# Antibody Substitutions at the Surface of a HigB Toxin

An aspartate on a strand of the target, a *Hymenobacter* HigB family toxin from a type II toxin-antitoxin system, meets an arginine, a tyrosine and a phenylalanine of the starting antibody Fv. All structures and binding outcomes here are computed rather than measured.

Target: MVVLAKAAVKEAAIRYPSCAKALNEWYDVTRAANWKDFLAVKQTYRNTDYVAPDRLVFDVCGNRLRVITLVHFSTRTLYILFIGTHADYDKLDVSAL

Starting design: VH: EVKLVESEGGLVQPGSSMKFSCTASGFTFSDSNMAWVRQVPGKGLEWVANIYGIDGYADYLDSLKSRFIISRDNAKNILYLQMSSLKSEDTATYYCARRQPFRGFDYWGQGTTLTVSS VL: DIVMTQSQKFMSTSVGDRVSVTCKASQNIYTELAWYQQKPGQSPKALIYSASRRFSGVPDRFTGSGSGTDFTLTINNVQSEDLAYFCQQYQRLPYTFGGGTKLEIK

Co-folded model of the target and the binder:
Amino acid sequence: MVVLAKAAVKEAAIRYPSCAKALNEWYDVTRAANWKDFLAVKQTYRNTDYVAPDRLVFDVCGNRLRVITLVHFSTRTLYILFIGTHADYDKLDVSAL
Amino acid sequence: EVKLVESEGGLVQPGSSMKFSCTASGFTFSDSNMAWVRQVPGKGLEWVANIYGIDGYADYLDSLKSRFIISRDNAKNILYLQMSSLKSEDTATYYCARRQPFRGFDYWGQGTTLTVSS
Amino acid sequence: DIVMTQSQKFMSTSVGDRVSVTCKASQNIYTELAWYQQKPGQSPKALIYSASRRFSGVPDRFTGSGSGTDFTLTINNVQSEDLAYFCQQYQRLPYTFGGGTKLEIK
């Protein structure tokens, strides 16, 4: 998948240094993946959830962090909208990101 | 207002099949994650299956996966549960529910009772 | 599977009391916990998500607390309609429920 942007992953790795390895691994696995649909995402990351419209919510770093993306399956592209803790996630309206 | 209405329940014999429907209104059904949850008499609530608002992908309780099929008709705003090879252990009240992503089940139907008895 | 335990099956209380219902997860679920209320002959009603956040329209006499494995639903000013409470984890599949706590109101 095309993952935009790596800068968000780098900033999150600085903010959450104990999760830096897991965040970089998520980025590398996702960039190497070719997800054509939600089934393919679930086969890679089984706990991934969906929020209408077109948003995916990933659990990263032993479920300590959430990564929220827009997904365009037709272009194999993800846009990173949010990286943060469960407490920060609970304050969001994910559909409005 | 959000409204979920399950089809009529029934009494069936072991080995039978049954299909429940749930008619949804008051929200955009085609975009919503939906689920079935059952309540076994004298026991608790048990999650059965969910279906995502994208691709119609479904997750199942592993013990039910071979016998139960969740599906949806987005044109009619109907959620389905097809149950086959029914056992006495499947006797329960079945609830249609809307699943909020990472927030649980925010709306529940009135429930429909299946009794599996010899 | 994550086992959700509500050790108190029944609790006696009176109208106007403050009651605490407990729920324990068999492993860390962070704050991925919901609470439901069920009255006799009715379907469950959503109260709390994310351990402590109220669903829309839920009175503020219901408060949730806890994280990790130990969670509490506090009900202030208990009313005659407050009958059974279930916790539920949604941290991972399969989603699992506690056995429930029934309030007996005098």

Antibody residues are marked HC (heavy chain) or LC (light chain), and unmarked residues are the target's. Numbering is sequential along each chain. Each design modifies the running best and is compared with it.

## 1. HC D59T/R99G

Predicted affinity decreases sharply with HC D59T/R99G. The substitutions remove the salt bridges from HC Asp59 to Lys42 and from HC Arg99 to Asp49. No reliable pose emerges, suggesting that at least one bridge anchors the antibody.

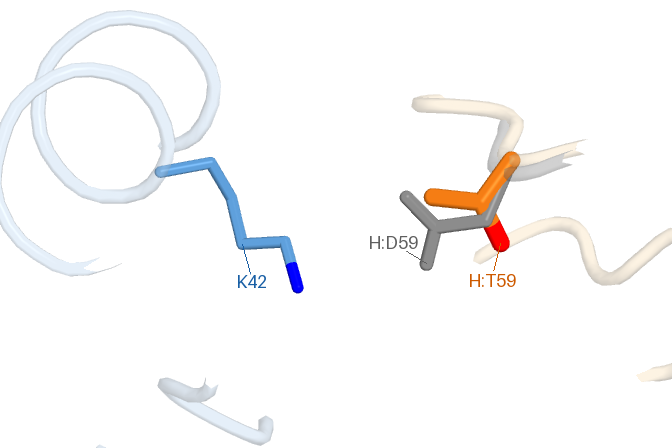
HC D59T overlaid on the earlier pose beside Lys42, with the old side chain gray, the new orange and the target blue. These views use one predicted model apiece and draw its polar contacts as dashes; only those that persist from model to model count as bonds in the text.

## 2. HC D55G and LC Y30F/L93Y

The modelled interface improves with HC D55G and LC Y30F/L93Y, which are carried forward. HC Gly55 gives up contact with Phe38 but removes a likely repulsion from Asp37. LC Phe30 packs against Gly62 instead of hydrogen bonding to it, and LC Tyr93 reaches Arg46. Their contributions cannot be separated.

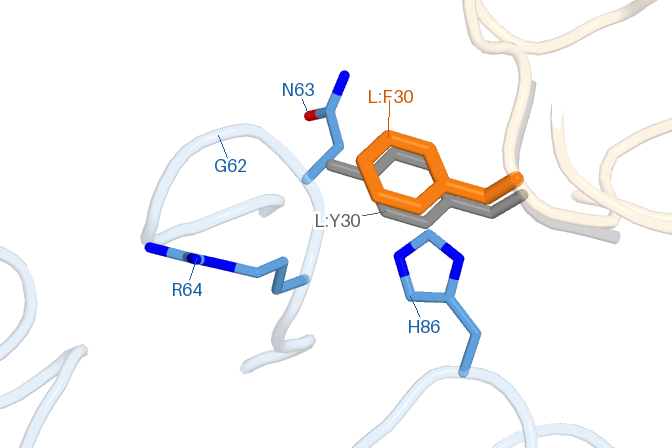
LC Y30F beside Gly62, Asn63, Arg64 and His86.

## 3. HC F102V and LC F30I/Y93Q

HC F102V with LC F30I/Y93Q is predicted to destabilize the complex. The HC Phe102 ring spans Asp49, Val57, Asp59, Arg66 and Tyr89, whereas valine reaches only Tyr89. LC Ile30 shifts to His86 and LC Gln93 loses Arg46, so reduced packing is a plausible cause.

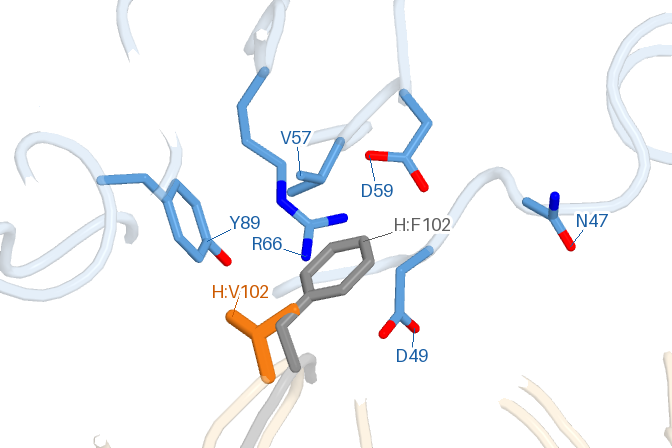
HC F102V among Asp49, Val57, Arg66 and Tyr89.

## 4. HC I54M/Y57E

With HC I54M/Y57E, predicted affinity decreases. HC Met54 extends its packing to Asp54 and Phe73, but HC Glu57 loses the tyrosine's contact with Lys42 despite its complementary charge. A carboxylate may be poorly suited to the nonpolar Phe38 and Leu39.

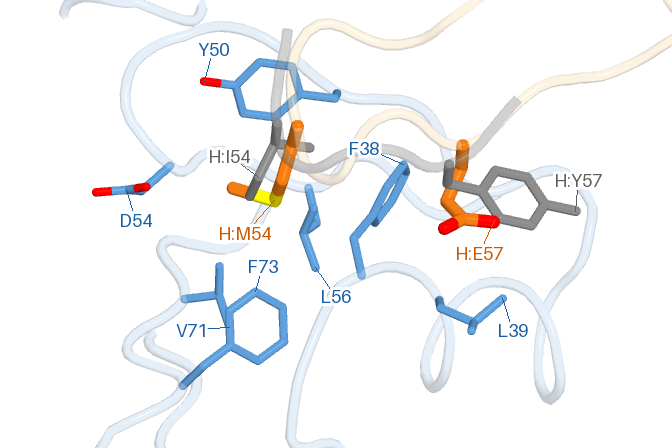
HC I54M/Y57E near Phe38, Leu39, Tyr50 and Phe73.

## 5. HC I54A/Y57R and LC E32N

The modelled interface deteriorates severely under HC I54A/Y57R and LC E32N. The antibody cannot be placed with confidence. Possible causes are thinner packing around Phe38 and loss of the salt bridge between LC Glu32 and Arg66.

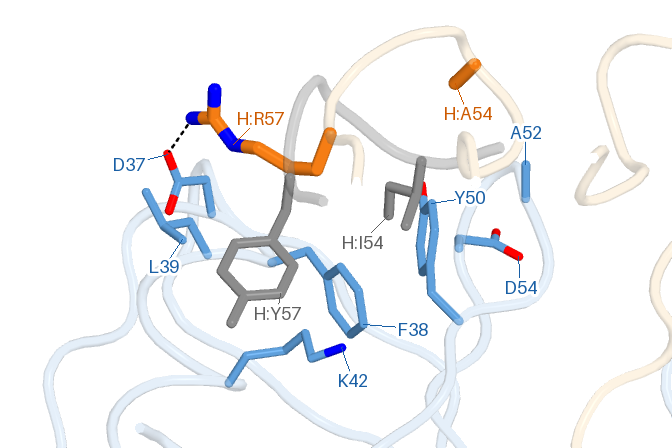
HC I54A/Y57R near Phe38, Leu39, Lys42 and Tyr50.

## 6. HC Y57R/D59T

HC Y57R/D59T is predicted to destabilize the complex greatly, and its pose is uncertain. Both original residues contact Lys42. Adding a positive charge beside this lysine while removing its acidic partner probably makes the patch repulsive.

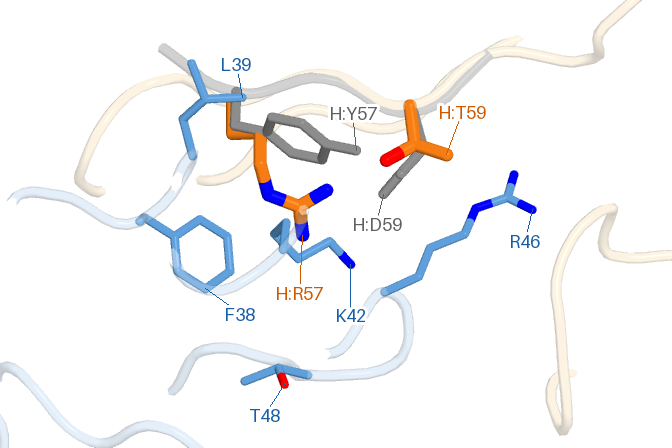
HC Y57R/D59T overlaid on the earlier pose near Phe38, Leu39 and Lys42.

## 7. HC Y57F and LC R53H/Y93M

Predicted affinity is essentially unchanged by HC Y57F and LC R53H/Y93M, so the running best stands. HC Phe57 retains Phe38, Leu39 and Lys42, suggesting that the hydroxyl is dispensable. LC His53 loses the salt bridge to Asp90, perhaps offset by a new hydrogen bond from LC Thr31, while LC Met93 only grazes Arg46.

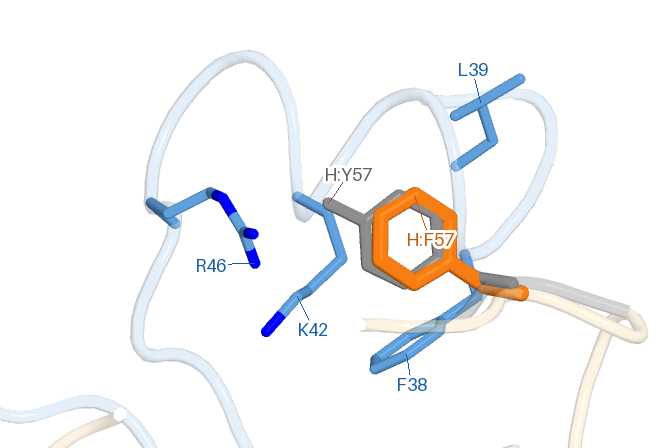
HC Y57F beside Phe38, Leu39 and Lys42.

## 8. HC G53S/I54D/P101G

After HC G53S/I54D/P101G, predicted affinity decreases steeply. HC Ser53 makes little contact, and HC Asp54 merely brushes Phe38 and Tyr50, where isoleucine packed. HC Gly101 trades packing on Asp49 and Val51 for a backbone hydrogen bond to Tyr89. Lost nonpolar contact probably contributes.

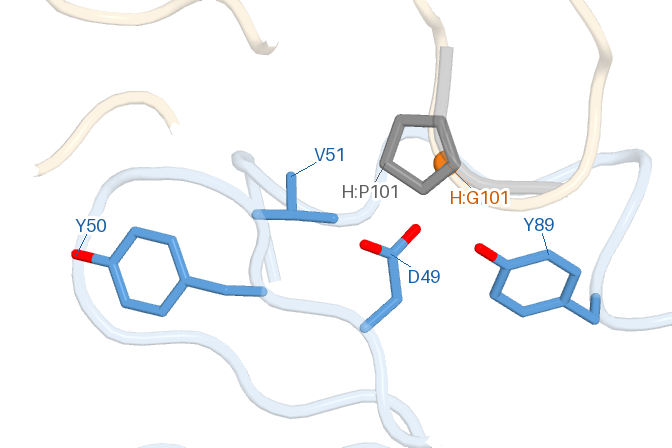
HC P101G near Asp49, Val51 and Tyr89.

## 9. HC P101A and LC R92N

HC P101A and LC R92N are predicted to stabilize the complex and join the running best. HC Ala101 keeps its contact with Asp49 and gains a backbone hydrogen bond to Tyr89, plausibly through the amide hydrogen that proline lacks. Glycine makes that bond too, but without the packing. HC Arg103 also gains a bond to the Tyr89 backbone. LC Asn92 only skims Asn47, although its contribution cannot be excluded.

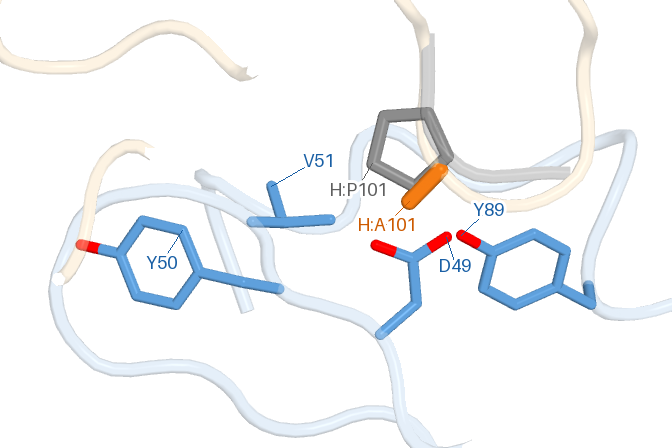
HC P101A near Asp49, Val51 and Tyr89.

## 10. HC G53D and LC R53L

The modelled interface deteriorates markedly with HC G53D and LC R53L. HC Asp53 now rests against Tyr50, and LC Leu53 still touches Asp90. These contacts do not explain the loss, though the HC loop may need glycine's small size or backbone freedom.

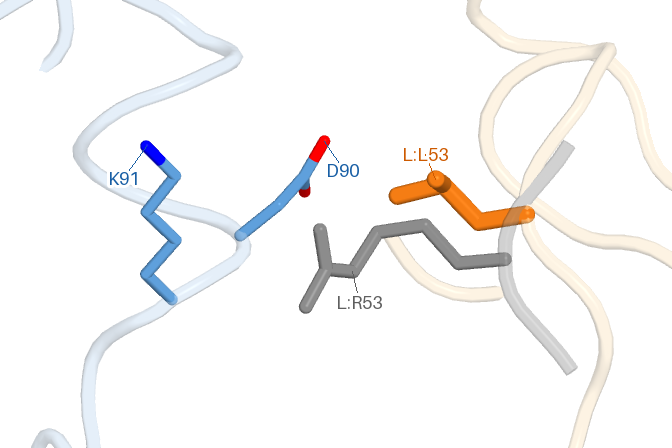
LC R53L beside Asp90 and Lys91.

## 11. HC R103I and LC Q91F

Combining HC R103I with LC Q91F decreases predicted affinity. HC Arg103 hydrogen bonds to the backbone of Tyr89, Asp90 and Leu92, which an isoleucine side chain cannot do. New packing between LC Phe91 and Asn63 apparently fails to compensate.

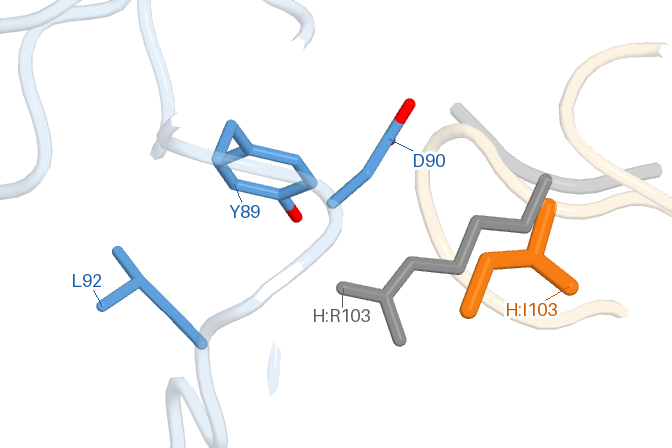
HC R103I near Tyr89, Asp90 and Leu92.

## 12. HC N33H/G53L and LC S50N

HC N33H/G53L and LC S50N are predicted to destabilize the complex strongly. The larger residues add local contacts with Asp49, Tyr50 and Asp90. However, HC Tyr52 loses Asp49, HC Tyr57 loses Phe38 and HC Asp59 loses its bridge to Lys42, suggesting that the extra bulk displaces its neighbours.

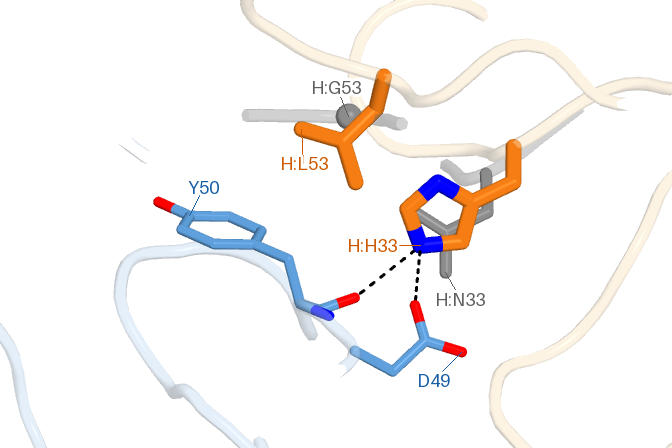
HC N33H/G53L beside Asp49 and Tyr50.

## 13. HC Y52E/I54M

Predicted affinity decreases greatly with HC Y52E/I54M. HC Tyr52 packs against Phe38, Lys42 and Asp49 and hydrogen bonds to the lysine. Glutamate keeps only the Phe38 packing and probably repels Asp49. HC Met54 loses Phe38, while HC Asp59 switches from Lys42 to Arg46.

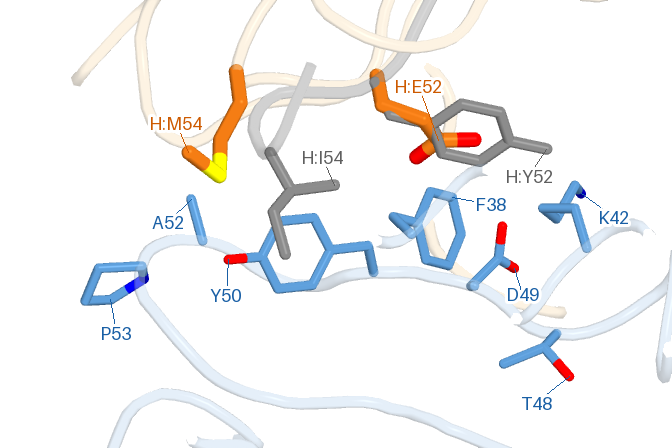
HC Y52E/I54M among Phe38, Lys42, Asp49 and Tyr50.

## 14. HC R99Y and LC Y93G

Under HC R99Y and LC Y93G, the modelled interface deteriorates sharply. HC Tyr99 still reaches Asp49, but a neutral hydrogen bond seems a poor replacement for the salt bridge. LC Gly93 sheds only marginal contacts, although it may also loosen its loop.

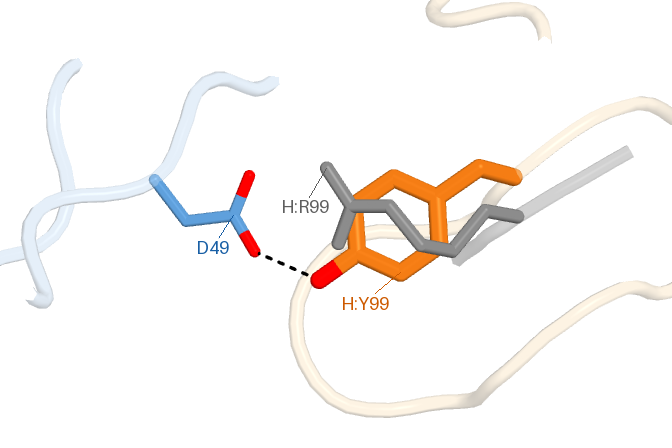
HC R99Y beside Asp49.

## 15. HC Y52I and LC E32L/Y93N

HC Y52I with LC E32L/Y93N is predicted to destabilize the complex severely, leaving no dependable pose. Aliphatic side chains cannot reproduce the hydrogen bond from HC Tyr52 to Lys42 or the polar bonds from LC Glu32 to Arg66 and His86, which may explain the result.

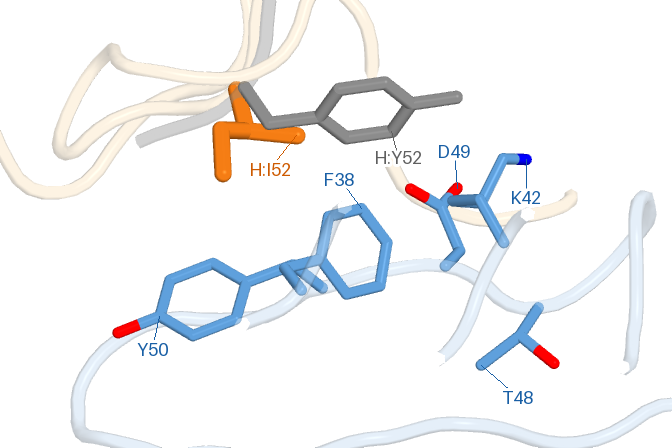
HC Y52I near Phe38, Lys42 and Asp49.

## 16. HC D59N/R99K/R103K

A large decrease in predicted affinity follows HC D59N/R99K/R103K, and the binding geometry is unresolved. Asparagine removes the charge facing Lys42. The lysines stay positive but lack arginine's forked hydrogen-bonding group, which may matter at Asp49 and along the backbone around Asp90.

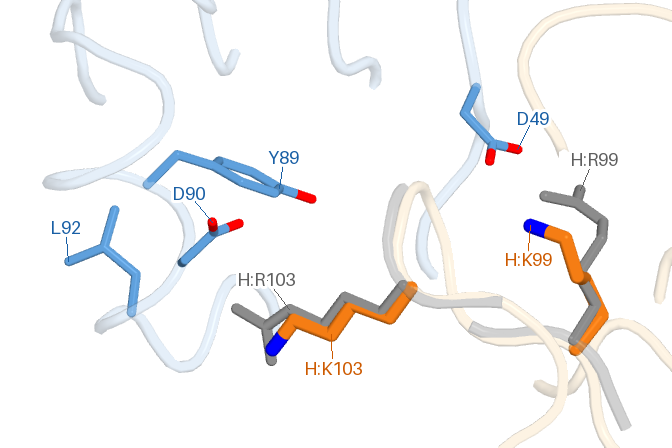
HC R99K/R103K near Asp49, Tyr89, Asp90 and Leu92.

## 17. HC D31F/F102W

The modelled interface deteriorates with HC D31F/F102W. HC Phe31 still packs against Ala52, and HC Trp102 has the same partners as phenylalanine. The contacts offer no clear explanation.

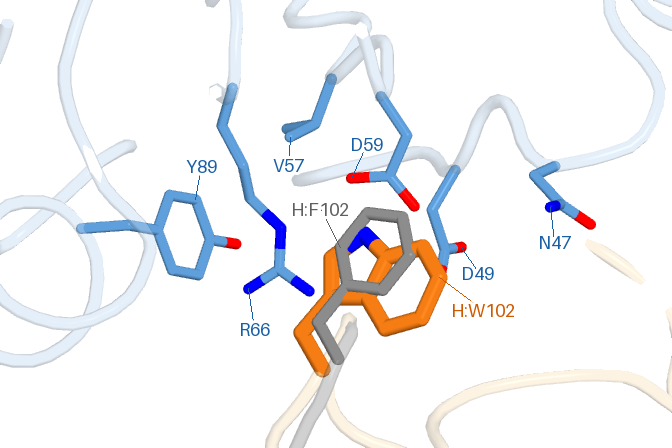
HC F102W among Asp49, Val57, Arg66 and Tyr89.

## 18. HC T28K and LC Q91S

Predicted affinity increases with HC T28K and LC Q91S, and both are retained. LC Ser91 hydrogen bonds to Asn63, which glutamine scarcely reached, and LC Glu32 gains a bond to the same residue. Because HC Lys28 makes no persistent contact, the serine is the likelier cause, though it is not tested alone.

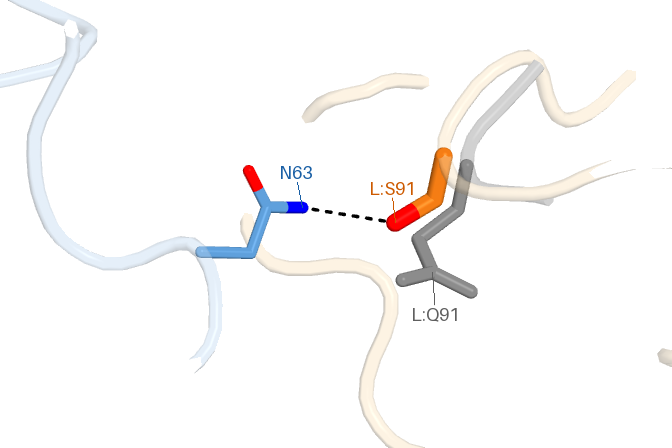
LC Q91S beside Asn63.

## What the target wants from a binder

Design 18 is the overall best, with predicted affinity far above the start and a confidently modelled interface. It carries HC T28K/D55G/P101A and LC Y30F/Q91S/R92N/L93Y.

Final design: VH: EVKLVESEGGLVQPGSSMKFSCTASGFKFSDSNMAWVRQVPGKGLEWVANIYGIGGYADYLDSLKSRFIISRDNAKNILYLQMSSLKSEDTATYYCARRQAFRGFDYWGQGTTLTVSS VL: DIVMTQSQKFMSTSVGDRVSVTCKASQNIFTELAWYQQKPGQSPKALIYSASRRFSGVPDRFTGSGSGTDFTLTINNVQSEDLAYFCQQYSNYPYTFGGGTKLEIK

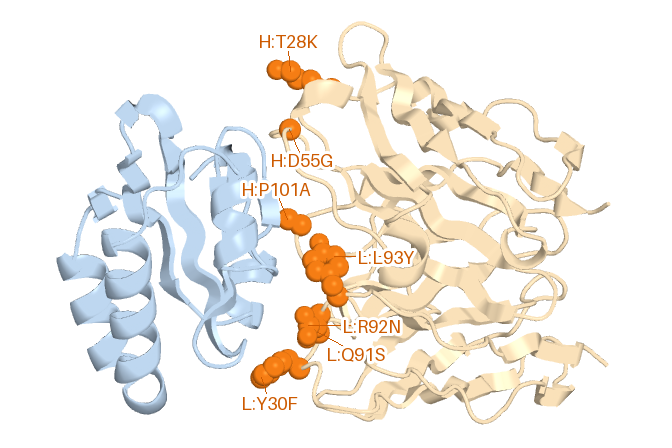
The final complex, with the target pale blue, the antibody pale orange and substituted side chains as orange spheres.

Because substitutions come in groups, preferences at single positions are inferences. The predictions favor complementary charges: HC Arg99 against Asp49, HC Asp59 against Lys42 and Arg46, and LC Glu32 against Arg66. Around Phe38 they favor HC Tyr52, a nonpolar HC Ile54 and an aromatic ring at HC 57. HC Phe102 covers the patch around Val57 and Tyr89, while HC Arg103 bonds to the nearby backbone. Small hydrogen-bonding residues appear to suit HC 101, through the alanine backbone, and LC 91, through the serine hydroxyl.

The predictions disfavor acidic residues at HC 52 to 55 and HC 57, replacement of HC Gly53, a smaller or larger side chain at HC 102, and added contacts that come at the expense of the salt bridges to Lys42 and Asp49.